# Minibinder variants against a bacterial cupin type-2 domain-containing protein

The target is a bacterial cupin type-2 domain-containing protein.

Target sequence: MTSEQLRVKRWMWDKTLSENAIMRHMEMEGLETHRWKNEPGAKYPAHAHDFEKVILVMRGSITLRIPETGEQVSLNPGDKLELPAGIMHEAVVGPMGVVCLEGHRKSSA

Starting binder sequence: QSSSEIMRDYRSLVRRDPYRAFRTYKRWYRRLKAALRAEGASEGEEEPGLLDFLELVAEAEAKIKAEEEANAQ

Predicted complex (target, then binder):
Amino acid sequence: MTSEQLRVKRWMWDKTLSENAIMRHMEMEGLETHRWKNEPGAKYPAHAHDFEKVILVMRGSITLRIPETGEQVSLNPGDKLELPAGIMHEAVVGPMGVVCLEGHRKSSA
Amino acid sequence: QSSSEIMRDYRSLVRRDPYRAFRTYKRWYRRLKAALRAEGASEGEEEPGLLDFLELVAEAEAKIKAEEEANAQ
């Protein structure tokens, strides 16, 4: 049985999508969103949050890893990754850099 | 109302009154999502249609910005 910790959905869009449209989609789905980018080879050290994180790749690539298991996934433009709350993860930016939209889903009150 | 009719109606609104289209898009989004699910979309399968819709919202926003720039001159 595969891990239920990483949920990857591949979007079918090969075209450049409007950043605003994607951010609005994330907001309509209950996500607080922001945009970020990183240079080739940039690393985000392992950390966890108590909220669900959604990462969408707009340009370039990024690889996320779960240090505890060694599981990793590489995200390319149009890929969406959903990380459950509490999952330790780290990331390494691909050789062409990356532009991402990141969303956080707050727990229901 | 079908998802195709919702898209057509919203596209028309963007052309005729982009300010109203932009002001009301969240309501249109929810209507479209419900219609897509009623037409058989599983969770997540409605995303392509919702993103197509939100590109129309971006078009409305662009029309508003262009109109504001023209009026500022």

All structures and effects on binding described here are computed, and none has been measured experimentally.

## Gly44 to Asp

Changing Gly44 to Asp in binder helix 3 sharply decreases predicted affinity relative to the parent sequence, the best design so far. The glycine only grazes target Lys9. Aspartate could in principle pair with that lysine, but the variant has no reliable modeled pose, leaving the loss unexplained.

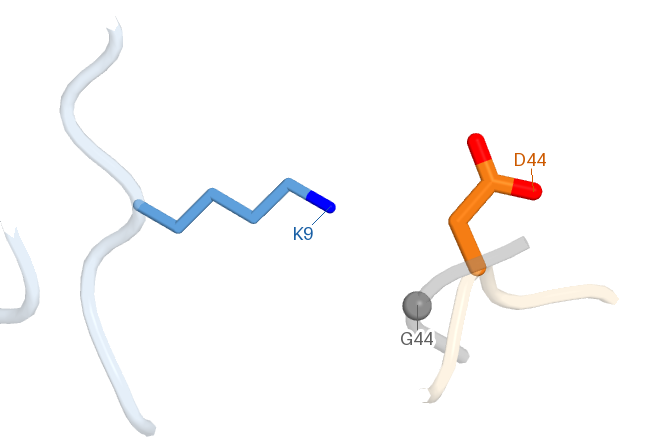
Gly44 to Asp, overlaid on the parent pose near target Lys9, with the old side chain gray, the new one orange and target residues blue. Throughout, dashed lines are the polar contacts of just the one model drawn; the text goes by what most predictions agree on, which may be fewer bonds.

## Val57 to Ala and Glu61 to Ile

This helix 3 variant ranks far worse. In the parent, Val57 lightly touches target Arg24 and Glu61 forms a salt bridge with it. The variant cannot be placed with confidence. Losing the charge pair is a plausible cause, but the changes are not tested separately.

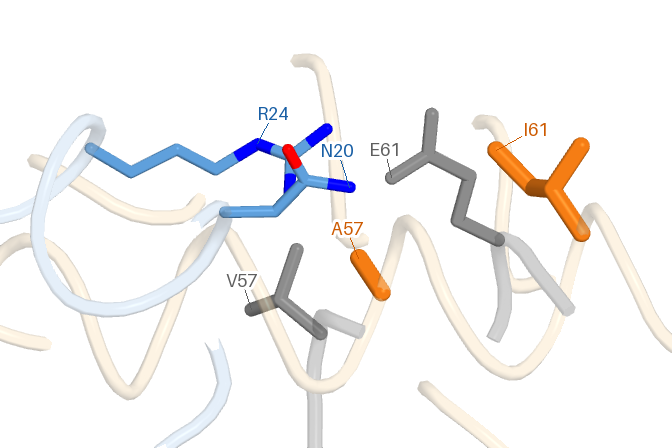
Val57 to Ala and Glu61 to Ile, overlaid on the parent pose near target Asn20 and Arg24.

## Leu51 to Lys

With Leu51 changed to Lys, predicted binding is much weaker. The leucine, in helix 3, packs against target Trp13, Ile22 and His25. No dependable pose emerges for the variant, probably because this largely nonpolar patch accommodates a charge poorly.

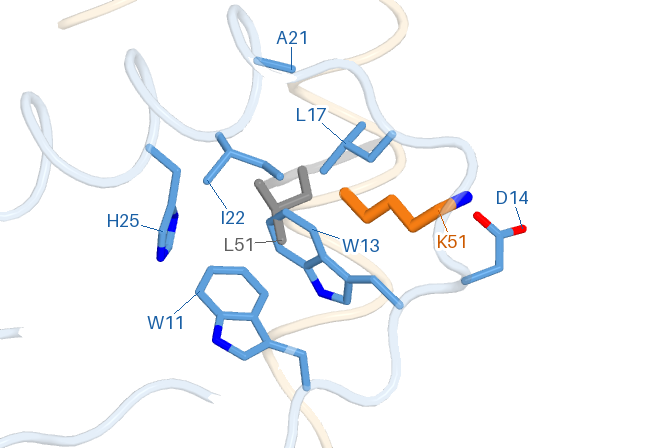
Leu51 to Lys, with target residues including Trp13, Ile22 and His25.

## Leu54 to Ala

The Leu54 to Ala variant is expected to be a weaker binder. Leu54 extends from helix 3 onto Ala21, Arg24 and His25 of a target helix. Alanine is probably too short to cover this surface, although the variant's pose is uncertain.

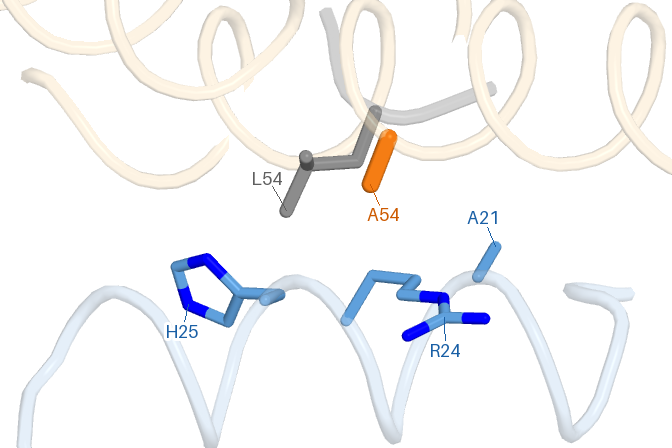
Leu54 to Ala, with target Ala21, Arg24 and His25.

## Tyr29 to Met

Predicted affinity decreases steeply when Tyr29 in helix 2 becomes Met. The tyrosine hydrogen-bonds to target His25 and Glu29 and rests against target Met28. Methionine lacks both the ring and the hydroxyl, which may explain why no convincing complex is obtained.

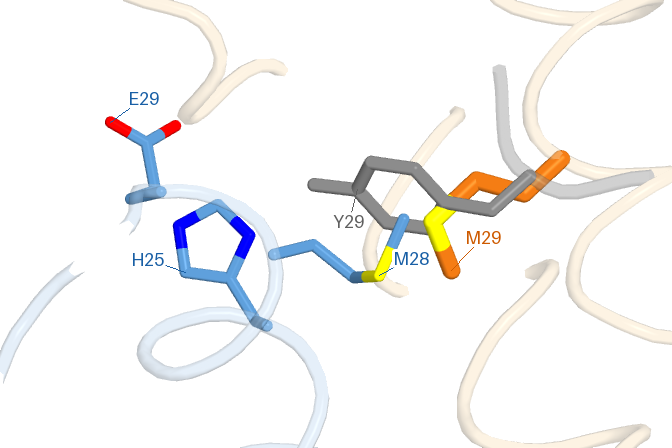
Tyr29 to Met, with target His25, Met28 and Glu29.

## Lys26 to Met

Changing Lys26 to Met in helix 2 gives a variant that ranks much worse. The lysine lies against target Met28. Methionine could offer similar packing, yet the binding mode is unresolved, and the contacts do not account for the result.

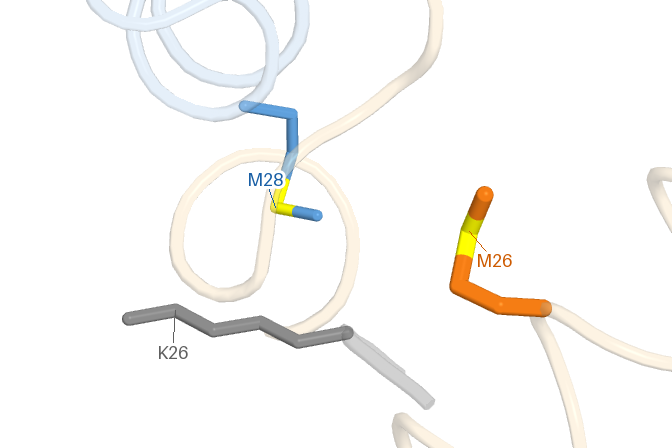
Lys26 to Met, overlaid on the parent pose beside target Met28.

## Tyr25 to Asp

Predicted binding is far weaker after Tyr25 changes to Asp. This helix 2 tyrosine packs against target Arg24, whereas the variant has no well-defined placement. A short carboxylate apparently cannot replace the broad ring, despite its complementary charge.

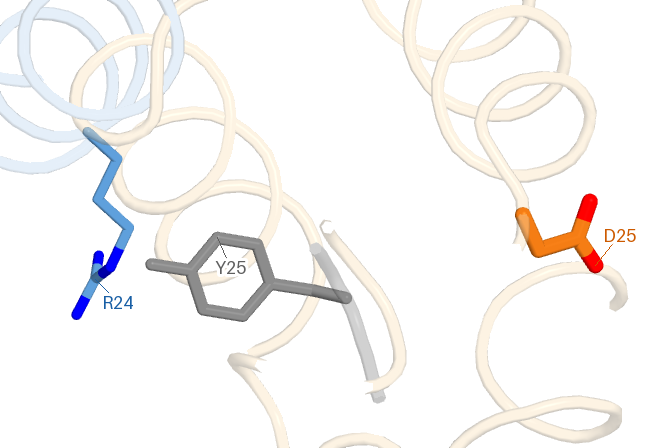
Tyr25 to Asp, overlaid on the parent pose beside target Arg24.

## Glu55 to Pro

The Glu55 to Pro variant ranks worse. Glutamate hydrogen-bonds to the backbone of target Ser18, while proline only packs on target Leu17. Binder Leu54 also loses contact with target Arg24, suggesting that proline disturbs helix 3 besides removing the bond.

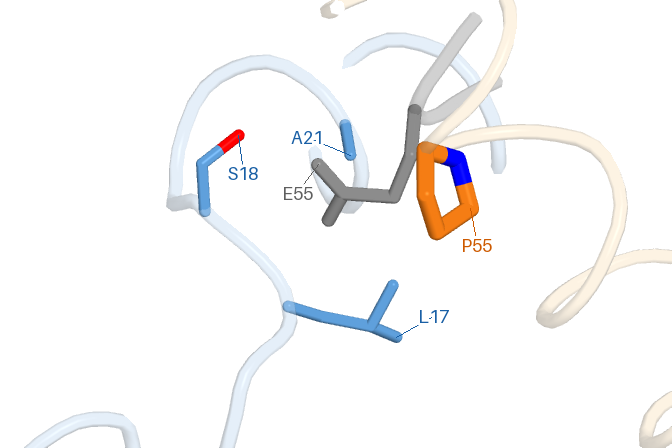
Glu55 to Pro, with target Leu17, Ser18 and Ala21.

## Pro48 to Glu

Changing Pro48 to Glu in helix 3 increases predicted affinity. Proline makes no consistent target contact, but glutamate packs against target Trp13 and forms a salt bridge with target Lys15. Elsewhere, binder Glu43 pairs with target Lys9, and binder Tyr29 and Glu47 lose their hydrogen bonds to target His25, with Tyr29 packing on it instead. The new charge pairs, and perhaps a more regular helix, appear to outweigh those losses. This variant becomes the parent sequence.

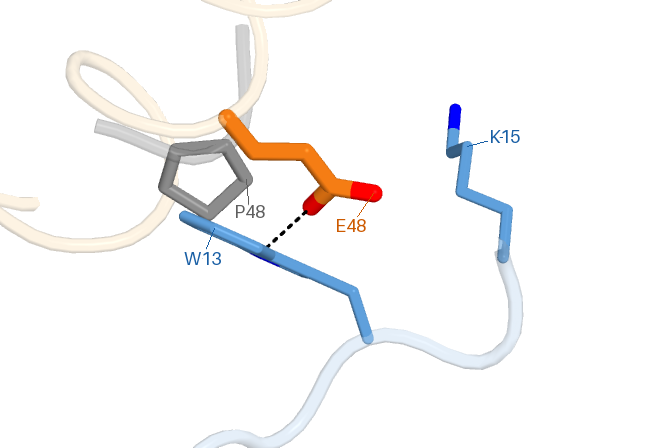
Pro48 to Glu, with target Trp13 and Lys15.

## Glu55 to Tyr

With Glu55 changed to Tyr, predicted binding is stronger. In the current parent, the glutamate packs on target Leu17, Ser18 and Ala21 and hydrogen-bonds to Ser18. Tyrosine packs on target Lys15, Thr16, Ser18 and Ala21 and bonds to the backbones of Thr16 and Ser18. A large ring with a polar tip seems to suit this loop, even though binder Leu51 loses contact with target Ile22, and binder Val57 with target Arg24. Tyr55 is carried forward.

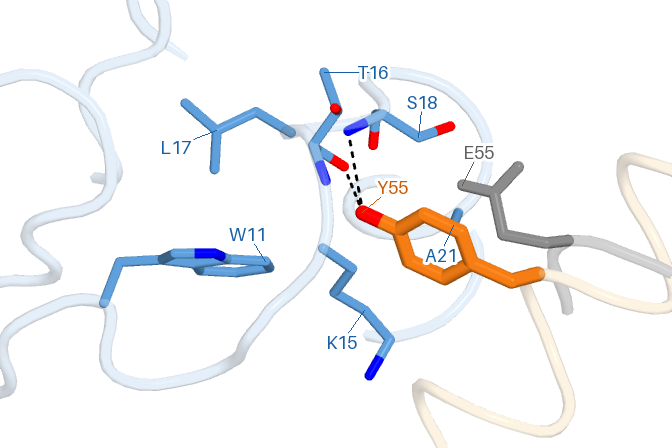
Glu55 to Tyr, with target residues including Lys15, Thr16, Ser18 and Ala21.

## Glu43 to Arg

Predicted affinity decreases when Glu43 in helix 3 becomes Arg. The salt bridge to target Lys9 disappears, and arginine finds no lasting partner. Binder Leu51 regains target Ile22, but this apparently does not offset reversing the charge near a lysine.

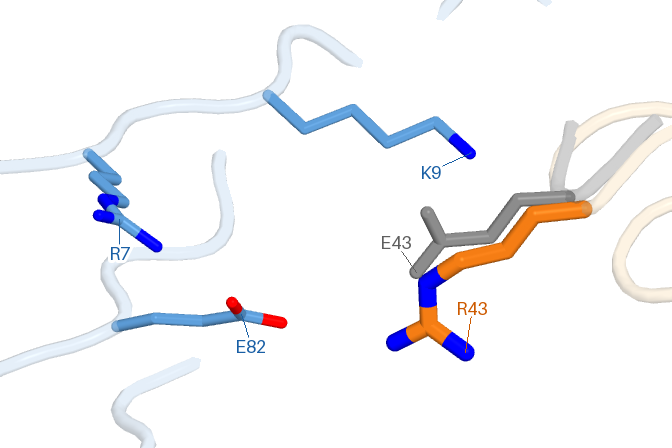
Glu43 to Arg, with target Arg7, Lys9 and Glu82.

## Leu50 to Val

The Leu50 to Val variant ranks worse. Leucine, in helix 3, brushes target His25 and Glu29, and valine brushes only His25. Binder Glu46 is no longer close to the like-charged target Glu29, but binder Tyr29 stops packing on target His25. Leu50 may therefore help position neighboring residues.

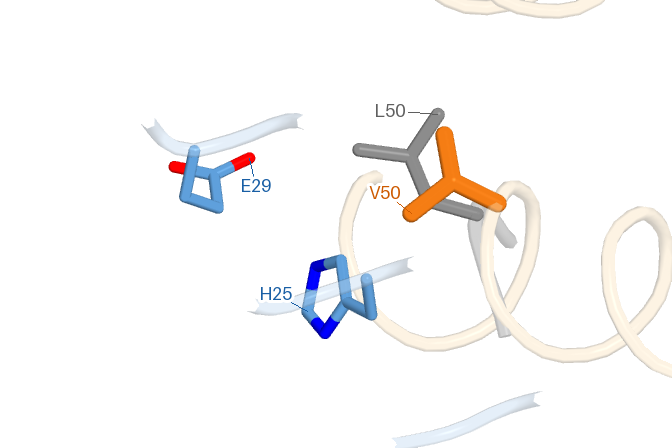
Leu50 to Val, with target His25 and Glu29.

## Tyr25 to Asp and Tyr55 to Asn

This variant is expected to be a much weaker binder. It removes the rings that lie against target Arg24 and the target's Lys15 to Ser18 loop, and its pose is unreliable. Tyr25 to Asp alone was strongly unfavorable in an earlier parent, so the effect of Asn55 is unknown.

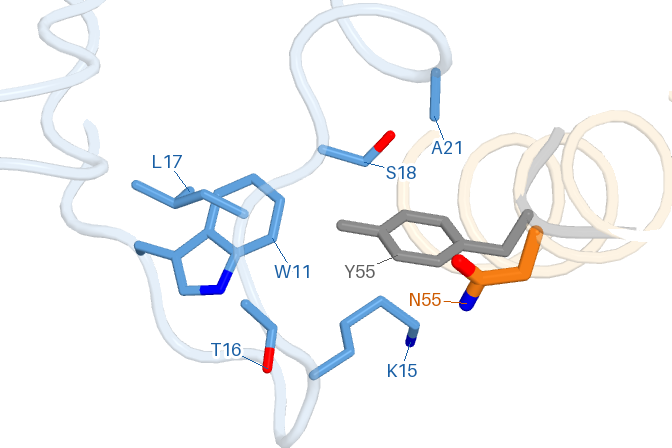
Tyr55 to Asn, overlaid on the parent pose near target Lys15, Thr16, Ser18 and Ala21.

## Leu50 to Trp

Changing Leu50 to Trp greatly decreases predicted affinity. Tryptophan makes only marginal contact with target His25. Although binder Tyr55 gains packing on target Trp11, binder Tyr29 loses its contacts with target His25 and Glu29, and binder Lys33 loses its salt bridge to that glutamate. The bulky ring probably displaces helix 2.

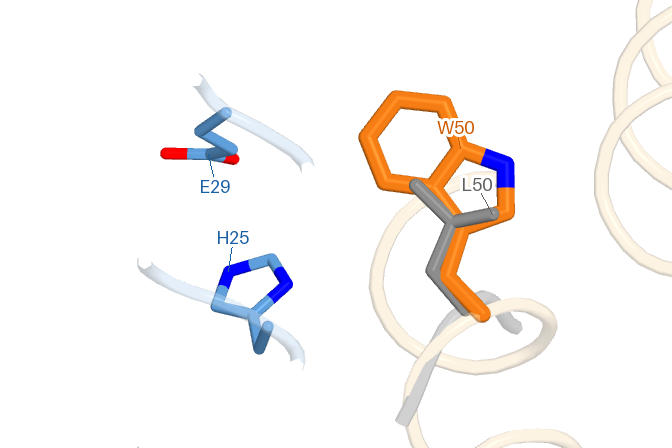
Leu50 to Trp, with target His25 and Glu29.

## Lys33 to Asn and Leu50 to Arg

Together, these changes make predicted binding far weaker. Asn33 in helix 2 gives up the lysine's salt bridge to target Glu29, while Arg50, like leucine, only skims target His25 and Glu29. Binder Tyr29 again loses its contacts with both. New contacts from binder Tyr25 and Val57 to target Arg24, and from binder Ala58 to target Ala21, apparently do not compensate. Neither change can be assigned the loss alone.

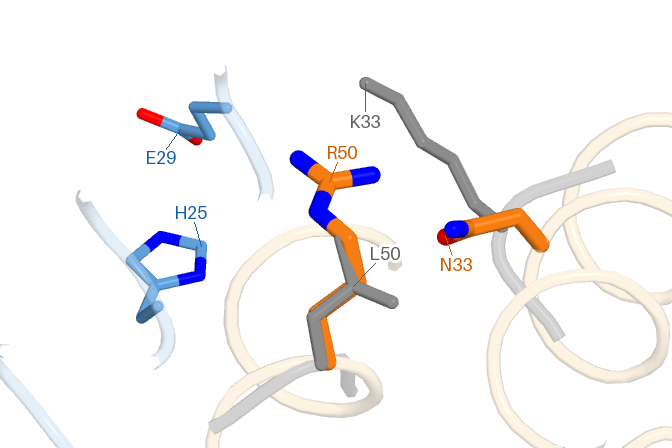
Lys33 to Asn and Leu50 to Arg, with target His25 and Glu29.

## Gly44 to Asp

In the parent containing Glu48 and Tyr55, Gly44 to Asp increases predicted affinity. The glycine here only grazes target Trp13, whereas aspartate forms a salt bridge with target Lys9 and packs on target Met12. The same change ranked far worse in the starting sequence, so the intervening changes may have positioned helix 3 to allow these contacts. Asp44 is retained.

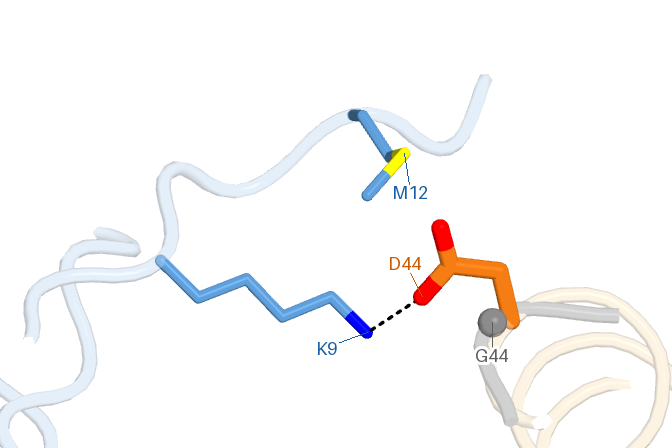
Gly44 to Asp, with target Lys9 and Met12.

## Ala58 to Asp

Changing Ala58 to Asp in helix 3 leaves predicted affinity essentially unchanged. Alanine has no steady partner, while aspartate hydrogen-bonds to target Ser18 and pairs with target Arg24. The loss of binder Phe22 packing on that arginine, or the cost of desolvating a carboxylate, may cancel the gain. The parent sequence is kept.

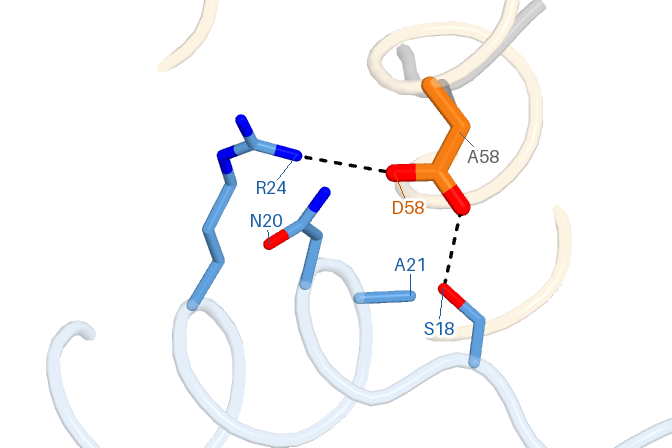
Ala58 to Asp, with target Ser18, Asn20, Ala21 and Arg24.

## Phe53 to Leu and Ala58 to Asp

This helix 3 variant ranks better. Asp58 makes the same contacts with target Ser18 and Arg24, and binder Phe22 again loses its packing. Neither Phe53 nor Leu53 contacts the target consistently. Since Asp58 alone is neutral, Leu53 appears to contribute, perhaps through packing within the binder, but it is untested without Asp58. Both changes are kept.

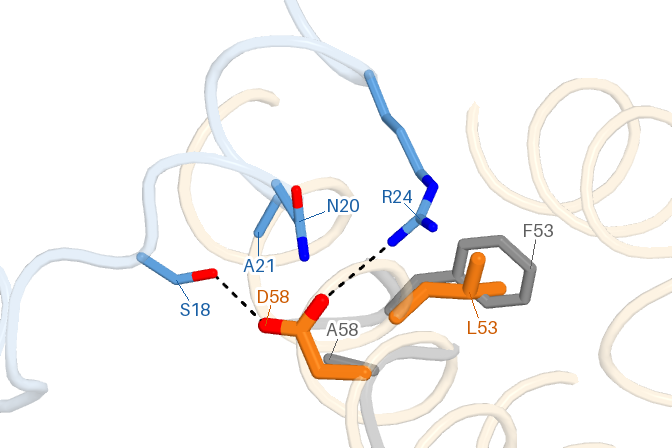
Phe53 to Leu and Ala58 to Asp, with target Ser18, Asn20, Ala21 and Arg24.

## Resulting design

The best design carries Asp44, Glu48, Leu53, Tyr55 and Asp58. It ranks far better than the starting sequence, and its interface is modeled with confidence.

Final binder sequence: QSSSEIMRDYRSLVRRDPYRAFRTYKRWYRRLKAALRAEGASEDEEEEGLLDLLYLVDEAEAKIKAEEEANAQ

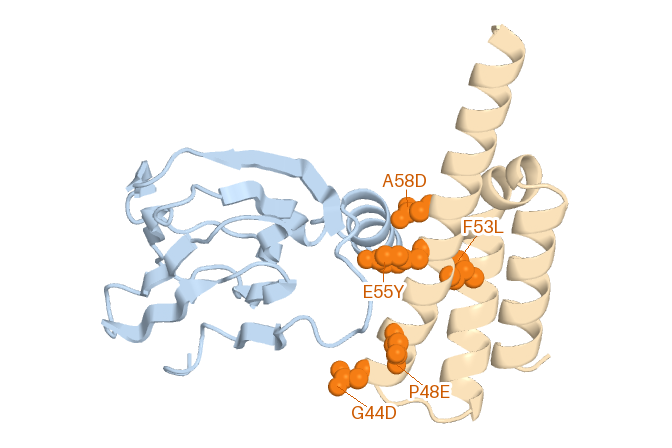
The final complex, with the target pale blue, the binder pale orange and side chains that differ from the start as orange spheres.

## What the predictions favor

The predictions favor a nonpolar center, with binder Leu51 against target Trp11, Trp13 and His25, and Leu54 along target Ala21, Arg24 and His25. Tyrosines suit the surrounding positions: binder Tyr25 on target Arg24, Tyr29 on target His25, Met28 and Glu29, and Tyr55 along the target's Lys15 to Ser18 loop. Binder Lys26 and Arg30 cover target Met28.

Complementary charges complete the modeled interface. Binder Asp44 and Glu47 pair with target Lys9, Asp52 with target Lys15, Asp58 and Glu61 with target Arg24, and Lys33 with target Glu29. Binder Glu48 ends up packing on target Trp13. An added salt bridge does not guarantee a gain, as positions 44 and 58 show.

In the binder, the predictions disfavor a charge at 51, a small side chain at 54, proline at 48 or 55, arginine at 43, methionine at 26 or 29, and aspartate at 25. They also favor keeping Leu50, since every variant that replaces it loses the packing of binder Tyr29 on target His25.